# Swapping residues in a nanobody against ribonuclease P protein

The target is the ribonuclease P protein component from an Actinomycetes bacterium.

Target sequence: MLDRANRLVRGDDFRKIMRAGKKQSTSHLVGYRLIEEDHPKKFGFVVSKASGGAVKRNLLKRRLRSLVRKQLESFPTGSQVVLRTLPGSADLDFQQLSADFEKVCGLK

Starting nanobody, numbered sequentially along the chain: DVQLVESGGGLVQAGGSLGLSCAASGTIGEIVEQGWYRQAPGKQREMVATSNSDGTINYADSAKGRFTISRDNAKNTVYLQMNSLKPEDTAVYYCNYFISYNPYWVKAYWGQGTQVTVSS

Predicted structure:
């Protein structure tokens, strides 16, 4: 359960973070990382049709939200993060997805 | 740390011009992007213009053709020339720098804002 207060909603915010944030990729995920010190931590998800069918994309989004929730305290204060999925990401097992997630989010 | 100092705001009649500037001082890391945002009463803050270190410049549709962003890298200063001003441009204008000090994060810095008021 990722709280609404921790979700990016404005298209302008997605564009800002993807334009100016630190970009890091794996073969299946891209992360964009920005600090806005006076804001709550916020996370956005871009799950493309290339990642799979609607059922797979919905499951993938839920898995990513769960990973964010589990590690919310590990993110720096003010974190603004966009996660974009690449082809094949919906077919990863949990361990692989978790490892890719940690890498693109700058977590150990 | 970084301090941003804005100047150039004020009152101007419709059709007029204003130039804004914003200088950064302190320990300046790698500047990734500089920009201007604005917030009118009752509205959310919106992008006006950005200048990325890769040379990319973006303008909001409302600013295109009338506003020009420029930078002076030697002075760590970003400018916004605003021409053909309209009452709809009335807002508090904020300068913004995105600066990186490590390979993991970019940090946003904001000025305190300068009022621009355009009378009809």
């Amino acid at each position: 359960m990722l709280d609404r207060a921790n979700r990016l909603v404005r298209g302008d915010d997605f564009r800002k973070i993807m334009r100016a944030g630190k970009k890091q990729s794996t073969s299946h995920l891209v992360g964009y990382r920005l600090i806005e010190e006076d804001h709550p931590k916020k996370f956005g998800f871009v799950v493309s049709k290339a990642s799979g069918g609607a059922v797979k994309r919905n499951l993938l989004k839920r898995r990513l939200r769960s990973l964010v929730r589990k590690q919310l305290e590990s993110f720096p204060t003010g974190s603004q993060v966009v996660l974009r999925t690449l082809p094949g990401s919906a077919d990863l097992d949990f361990q692989q997805l978790s490892a890719d997630f940690e890498k693109v989010c700058g977590l150990k | 740390d970084v301090q941003l100092v804005e100047s150039g705001g004020g009152l101007v009649q419709a059709g007029g011009s204003l130039g804004l500037s914003c200088a950064a001082s302190g320990t300046i890391g790698e500047i990734v992007e500089q920009g201007w945002y604005r917030q009118a009463p009752g509205k959310q803050r919106e992008m006006v213009a950005t200048s990325n270190s890769d040379g990319t410049i973006n303008y909001a549709d409302s600013a295109k053709g009338r506003f020009t962003i420029s930078r002076d890298n030697a002075k760590n200063t970003v400018y916004l020339q605003m021409n053909s001003l309209k009452p709809e441009d009335t807002a508090v204008y904020y300068c913004n720098y995105f600066i990186s000090y490590n390979p993991y994060w970019v940090k946003a810095y904001w000025g305190q804002g300068t009022q621009v008021t355009v009378s009809s």

All structures and changes in binding described here are computed predictions, with no measurement to confirm them.

## 1. T50S/Y104R

In the starting nanobody, our first baseline, Thr50 of CDR2 grazes target Arg19, and Tyr104 of CDR3 hydrogen-bonds through its backbone to target Arg33. With T50S/Y104R the design ranks better and becomes the baseline.

Ser50 stays just as peripheral. Arg104 keeps the backbone bond, rests against target Gly106 and Lys108, and hydrogen-bonds to that glycine's backbone. Reaching the target's C-terminal tail may help, though the swaps are not tested separately here.

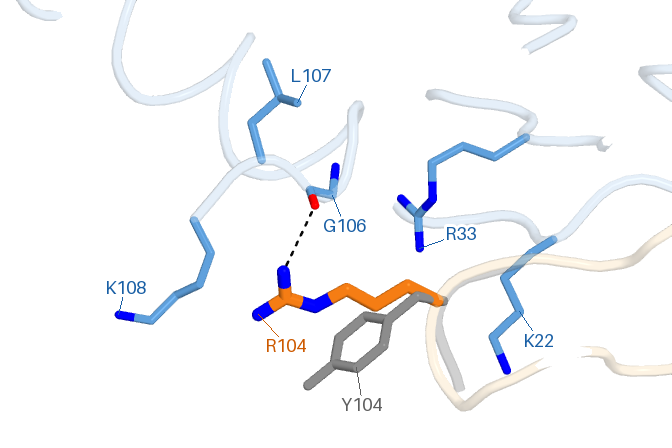
Y104R near target Arg33, Gly106 and Lys108, with the old side chain gray, the new one orange and target residues blue. Each close-up shows one of several predicted models, with close polar atoms joined by dashes; the text goes by what most predictions agree on, which may be fewer bonds.

## 2. P103L

Pro103 in CDR3 makes only glancing contact with target Lys22. P103L ranks far worse and is dropped.

Leu103 brushes target Lys22 and Arg33, so the contacts do not explain the fall. Proline restricts the backbone, and it may hold this loop in a useful shape.

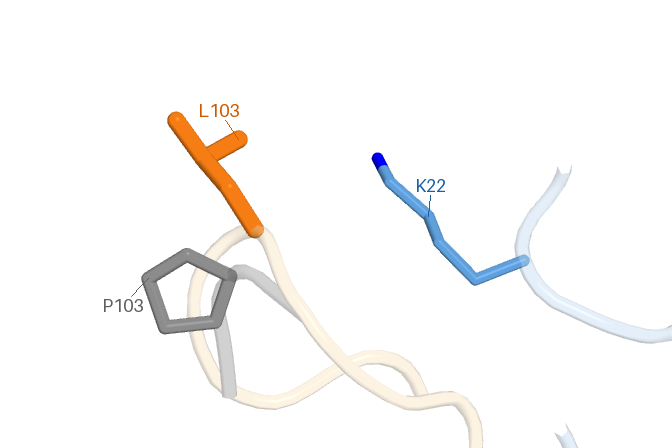
P103L beside target Lys22.

## 3. W105Q

W105Q replaces the CDR3 tryptophan nestled among target Arg33, Leu34, Ile35, Phe75, Pro76, Ser79 and Val81. The swap is predicted to be very harmful, and Trp105 stays.

The variant cannot be placed reliably on the target. A smaller, polar amide is probably a poor substitute for an indole on this largely nonpolar patch.

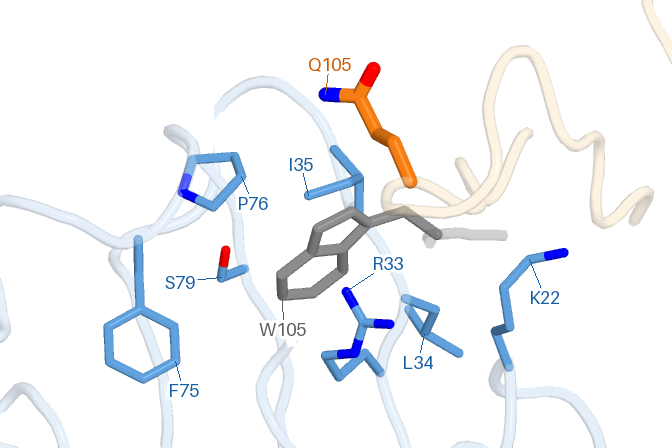
W105Q among target Arg33, Leu34, Ile35, Phe75 and Pro76.

## 4. R104L/A108F

Both swaps fall in CDR3, where Arg104 contacts target Arg33 and the tail, while Ala108 pairs backbones with target Ile35 and lies against Glu36. R104L/A108F ranks far worse, leaving the baseline as it is.

There is no dependable pose to inspect. Leucine cannot make arginine's side-chain hydrogen bonds, and phenylalanine may crowd the paired backbones, so either could be responsible.

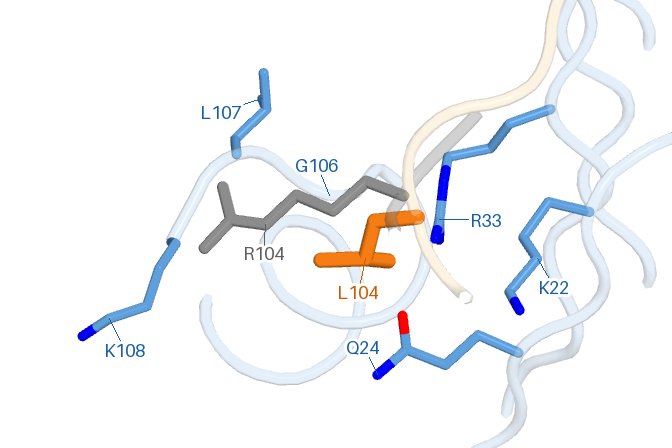
R104L laid onto the baseline's pose, near target Arg33, Gly106 and Lys108.

## 5. W105E

W105E puts a carboxylate where the nanobody's Trp105 meets the patch around target Ile35, Pro76 and Val81. The design ranks far worse and is set aside.

Its placement is too uncertain to give contacts. Glutamine and glutamate both fare badly, which suggests that the shared problem is loss of the large ring, whatever the charge adds.

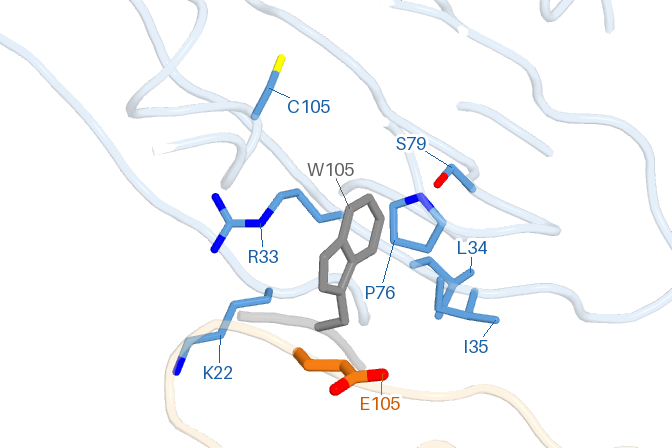
W105E laid onto the baseline's pose, near target Leu34, Ile35, Pro76 and Ser79.

## 6. E33A

Glu33 in CDR1 lies against target Arg19 and forms a salt bridge with it. Trimming it with E33A is predicted to be helpful, and this design becomes the baseline.

Ala33 only skims target Ala20, but CDR2 gains contacts: Asn52 hydrogen-bonds to the backbone of target Arg19, and Asn58 settles against the same arginine. The small side chain seems to let that loop engage, which may be worth more than an exposed salt bridge competing with water.

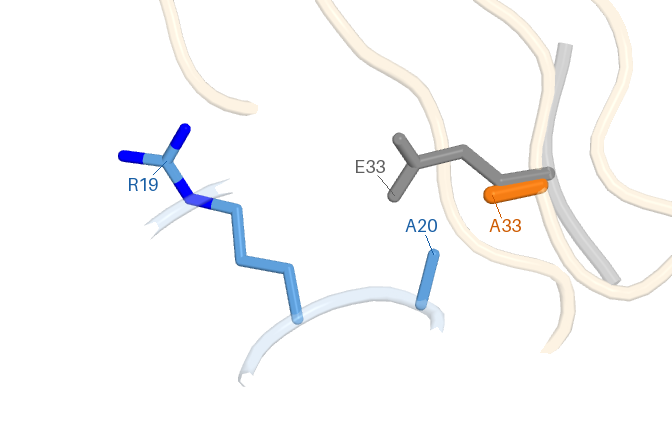
E33A beside target Arg19 and Ala20.

## 7. N52T/V106L

Asn52 in CDR2 holds the backbone of target Arg19. Val106 in CDR3 sits against target Gly21, Lys22 and Leu34 and pairs backbones with Ile35. N52T/V106L ranks far worse, so neither swap is kept.

No trustworthy pose emerges. Threonine may be too short for asparagine's hydrogen bond, or leucine may not fit valine's space, and this design cannot tell us which.

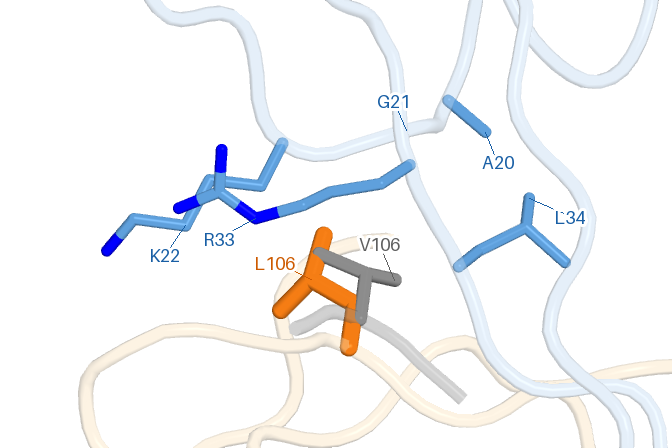
V106L near target Gly21, Lys22 and Leu34.

## 8. A33R/S50T

The nanobody's Ala33 and Ser50 lightly touch target Ala20 and Arg19, respectively. Together, A33R/S50T is predicted to be very harmful, and the baseline holds.

Arg33 grazes target Lys16, and Thr50 has no lasting contact. Nanobody Asn52 loses its bond to target Arg19, while framework Gln44 and Arg45 lose contacts with target Arg10. A long cation facing a helix rich in lysine and arginine could push the nanobody out of position, although both swaps remain suspects.

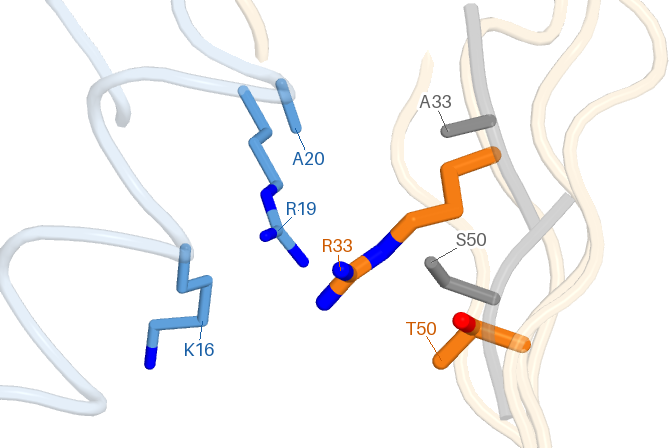
A33R/S50T facing target Lys16, Arg19 and Ala20.

## 9. N58Y/F98I

Asn58 in CDR2 leans on target Arg19, and Phe98 in CDR3 covers target Lys16, Ala20 and Leu34. N58Y/F98I ranks better, and both swaps enter the baseline.

Tyr58 spans target Arg15 and Arg19. Ile98 keeps phenylalanine's partners, while nanobody Val106 loses its contact with target Lys22. An aromatic ring suits arginine's flat, charged end, and isoleucine may fit more easily between the target's helix and strand. Either or both could account for the gain.

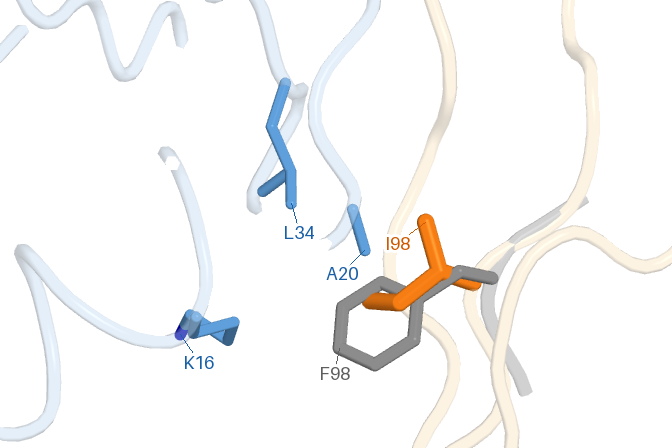
F98I against target Lys16, Ala20 and Leu34.

## 10. N52E/K107M

The nanobody's Asn52 now hydrogen-bonds to both backbone and side chain of target Arg19. Lys107 in CDR3 lies along target Ile35 and forms a salt bridge with Glu37. N52E/K107M ranks far worse and is discarded.

Glu52 and Met107 touch the same partners, but the hydrogen bonds and salt bridge are gone. Packing also thins at nanobody Ile98, Arg104 and Trp105. Losing polar anchors at either site may loosen the wider fit.

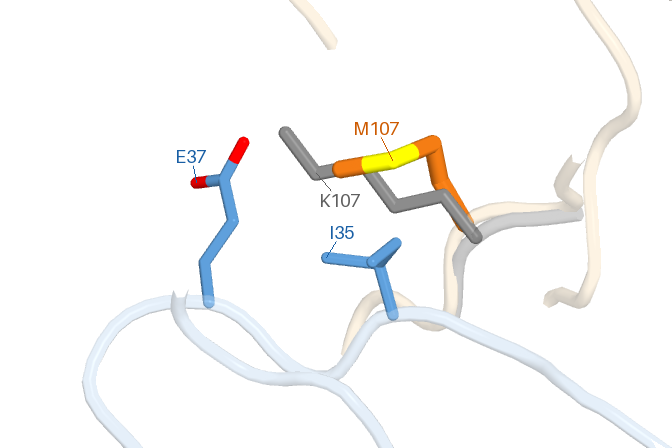
K107M beside target Ile35 and Glu37.

## 11. Y58E

Y58E exchanges the CDR2 ring lying across target Arg15 and Arg19 for an acid. This is predicted to be harmful, so Tyr58 remains.

Glu58 makes a salt bridge with target Arg19 but no longer reaches Arg15. Broad contact with these arginines appears to matter more here than complementary charge.

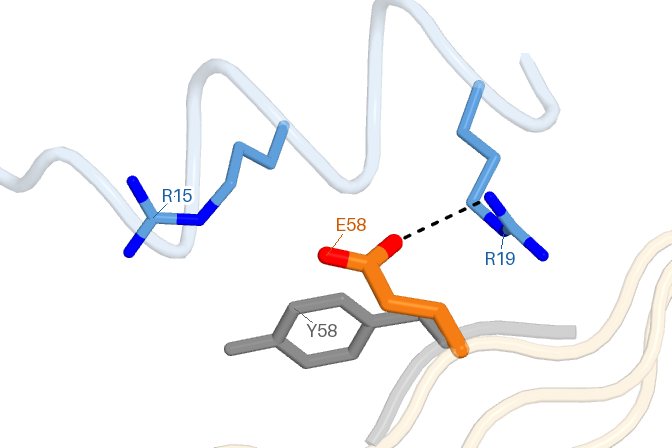
Y58E beside target Arg15 and Arg19.

## 12. A33L

Ala33 in CDR1 only just reaches target Ala20. Enlarged by A33L, the design ranks worse, and alanine is retained.

Leu33 makes fuller contact with target Ala20, so contacts alone do not explain the result. Designs with glutamate, arginine and leucine here all trail their alanine counterparts, consistent with a position that needs to stay small.

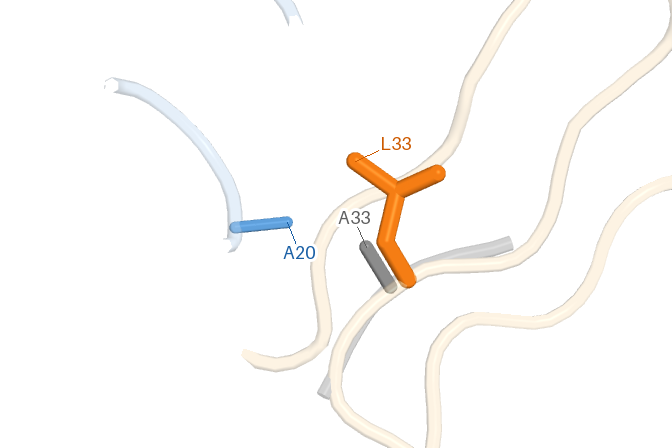
A33L next to target Ala20.

## 13. R104Y/V106T

In CDR3, Arg104 bonds to target Arg33, touches Gly106 and now hydrogen-bonds to the backbone of Lys108. Nanobody Val106 rests on target Gly21 and Leu34 and pairs with Ile35. R104Y/V106T ranks about the same, and the baseline is unchanged.

Tyr104 keeps only the backbone bond to target Arg33. Thr106 preserves the Ile35 pairing and trades nonpolar packing for hydrogen bonds to the backbones of target Ala20 and Arg33, while nanobody Asn52 gains packing against target Arg19. These gains may offset release of the tail, or each swap may matter little.

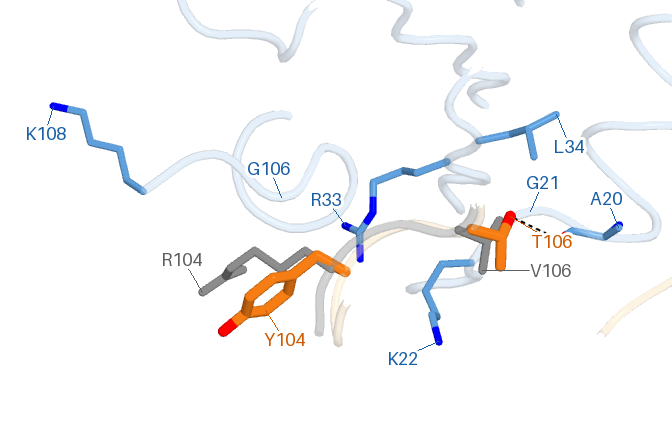
R104Y/V106T with target Ala20, Gly21, Arg33, Leu34, Gly106 and Lys108.

## 14. V32I/V106I

V32I/V106I adds a carbon to Val32 in CDR1, which contacts target Ala20, and to Val106 in CDR3, which contacts target Gly21, Leu34 and Ile35. The pair is predicted to be very harmful, and both valines stay.

Ile32 has no stable contact, whereas Ile106 keeps valine's partners and adds target Lys22. Nanobody Ile98 comes away from target Ala20 and Leu34, and Gln44 loses its packing against target Arg10. Extra bulk at either site may prop the surfaces apart.

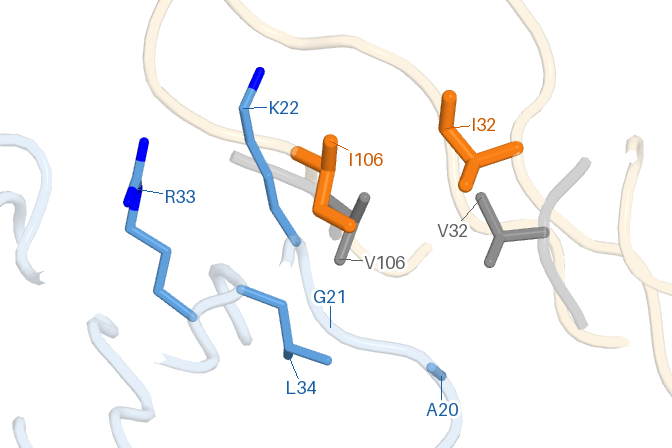
V32I/V106I near target Ala20, Gly21, Lys22 and Leu34.

## 15. S50T

S50T restores the original CDR2 residue where serine brushes target Arg19. The swap is predicted to be harmless but brings no clear gain, so Ser50 is kept.

Thr50 makes no persistent contact, as befits a peripheral position. This points to Y104R as the likelier source of the gain in design 1 and to A33R for the loss in design 8, though the baseline has since changed.

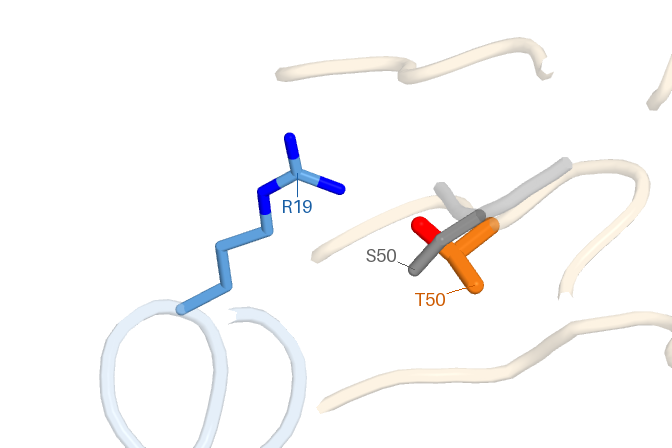
S50T near target Arg19.

## 16. I57R/Y101D

Ile57 in CDR2 and Tyr101 in CDR3 make marginal contact with target Arg19 and Ile35, respectively. With I57R/Y101D the design ranks worse and is not carried forward.

Neither new side chain settles on the target, and nanobody Arg104 loses its packing against target Gly106. These small changes leave the cause unclear. Repulsion from the basic helix or a shift in CDR3 is possible.

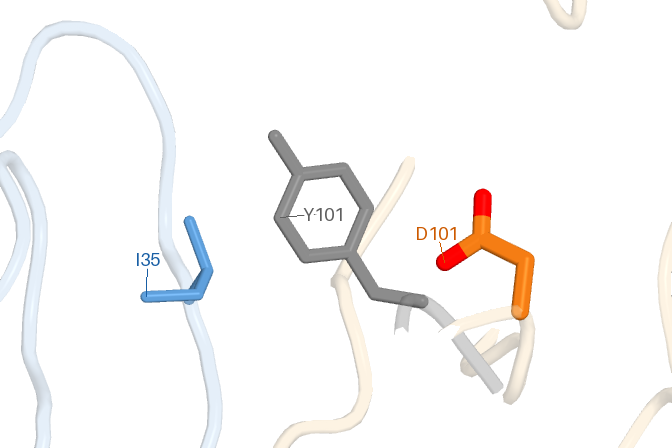
Y101D near target Ile35.

## 17. I98F/R104Y

I98F/R104Y returns to the original CDR3 residues, replacing Ile98 against target Lys16, Ala20 and Leu34, and Arg104 against target Arg33 and the tail. The combination is predicted to be harmful, and the baseline stands.

Phe98 has the same partners, Tyr104 lets go of the tail, and nanobody Val106 regains target Lys22. Since R104Y is tolerated in design 13, phenylalanine may be the poorer fit, but V106T could be masking a cost in that design.

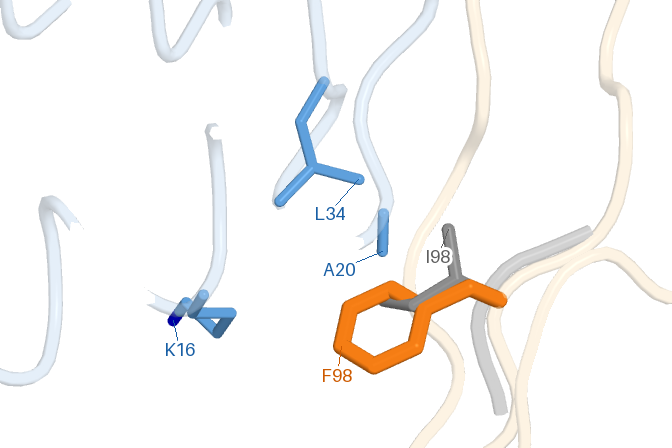
I98F against target Lys16, Ala20 and Leu34.

## 18. R104K

R104K keeps the positive charge of the CDR3 residue touching target Arg33, Gly106 and Lys108. It ranks about level with the baseline, which retains arginine.

Lys104 preserves the bond to target Arg33, rests on Gly106 and hydrogen-bonds to the backbones of Gly106 and Lys108. Either long, basic donor seems able to serve the tail.

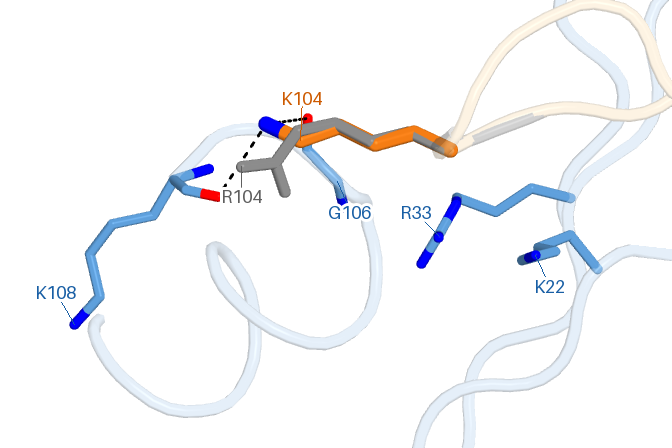
R104K near target Arg33, Gly106 and Lys108.

## What this target wants from a binder

The best overall is design 9, carrying E33A/T50S/N58Y/F98I/Y104R. It ranks far better than the start, and its interface is predicted with confidence.

Final sequence: DVQLVESGGGLVQAGGSLGLSCAASGTIGEIVAQGWYRQAPGKQREMVASSNSDGTIYYADSAKGRFTISRDNAKNTVYLQMNSLKPEDTAVYYCNYIISYNPRWVKAYWGQGTQVTVSS

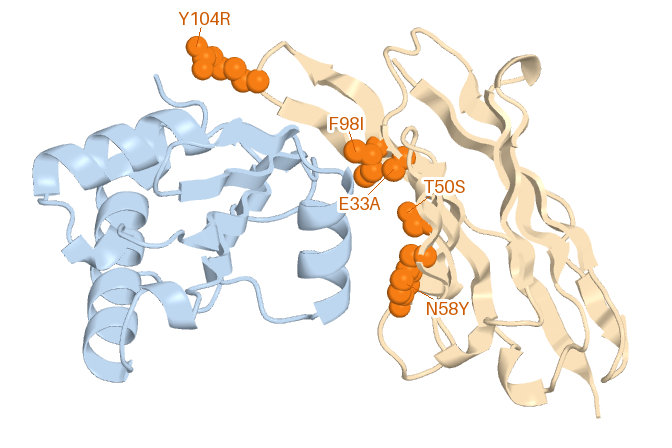
The final complex, with the target pale blue, the nanobody pale orange and side chains that differ from the start as orange spheres.

The predictions favor a CDR3 that runs along the target's Arg33 to Ile35 strand, held by backbone hydrogen bonds from nanobody positions 104, 106 and 108. The clearest side-chain preferences are Trp105, covering the adjoining nonpolar patch, and Pro103, probably shaping the loop. Arginine or lysine at 104 reaches the target's tail. Evidence from paired swaps, which is less certain, supports isoleucine at 98, valine or threonine at 106, alanine at 108, and lysine at 107 opposite target Glu37.

Facing the target's basic helix, the predictions favor a small residue at nanobody position 33 and tyrosine at 58, probably along with a compact Val32 and a hydrogen-bonding Asn52. Position 50 accepts serine or threonine. The framework adds modelled contacts that no swap tests: Gln44 and Arg45 with target Arg10, Met47 with the helix, and Trp110 with target Glu36.

The predictions disfavor polar replacements for nanobody Trp105, leucine at 103, added bulk at 33 and, more tentatively, larger residues at 32, 106 and 108. They also argue against chasing target Arg19 with acids: designs with glutamate at 33, 52 or 58 all rank below their counterparts, even where a salt bridge forms.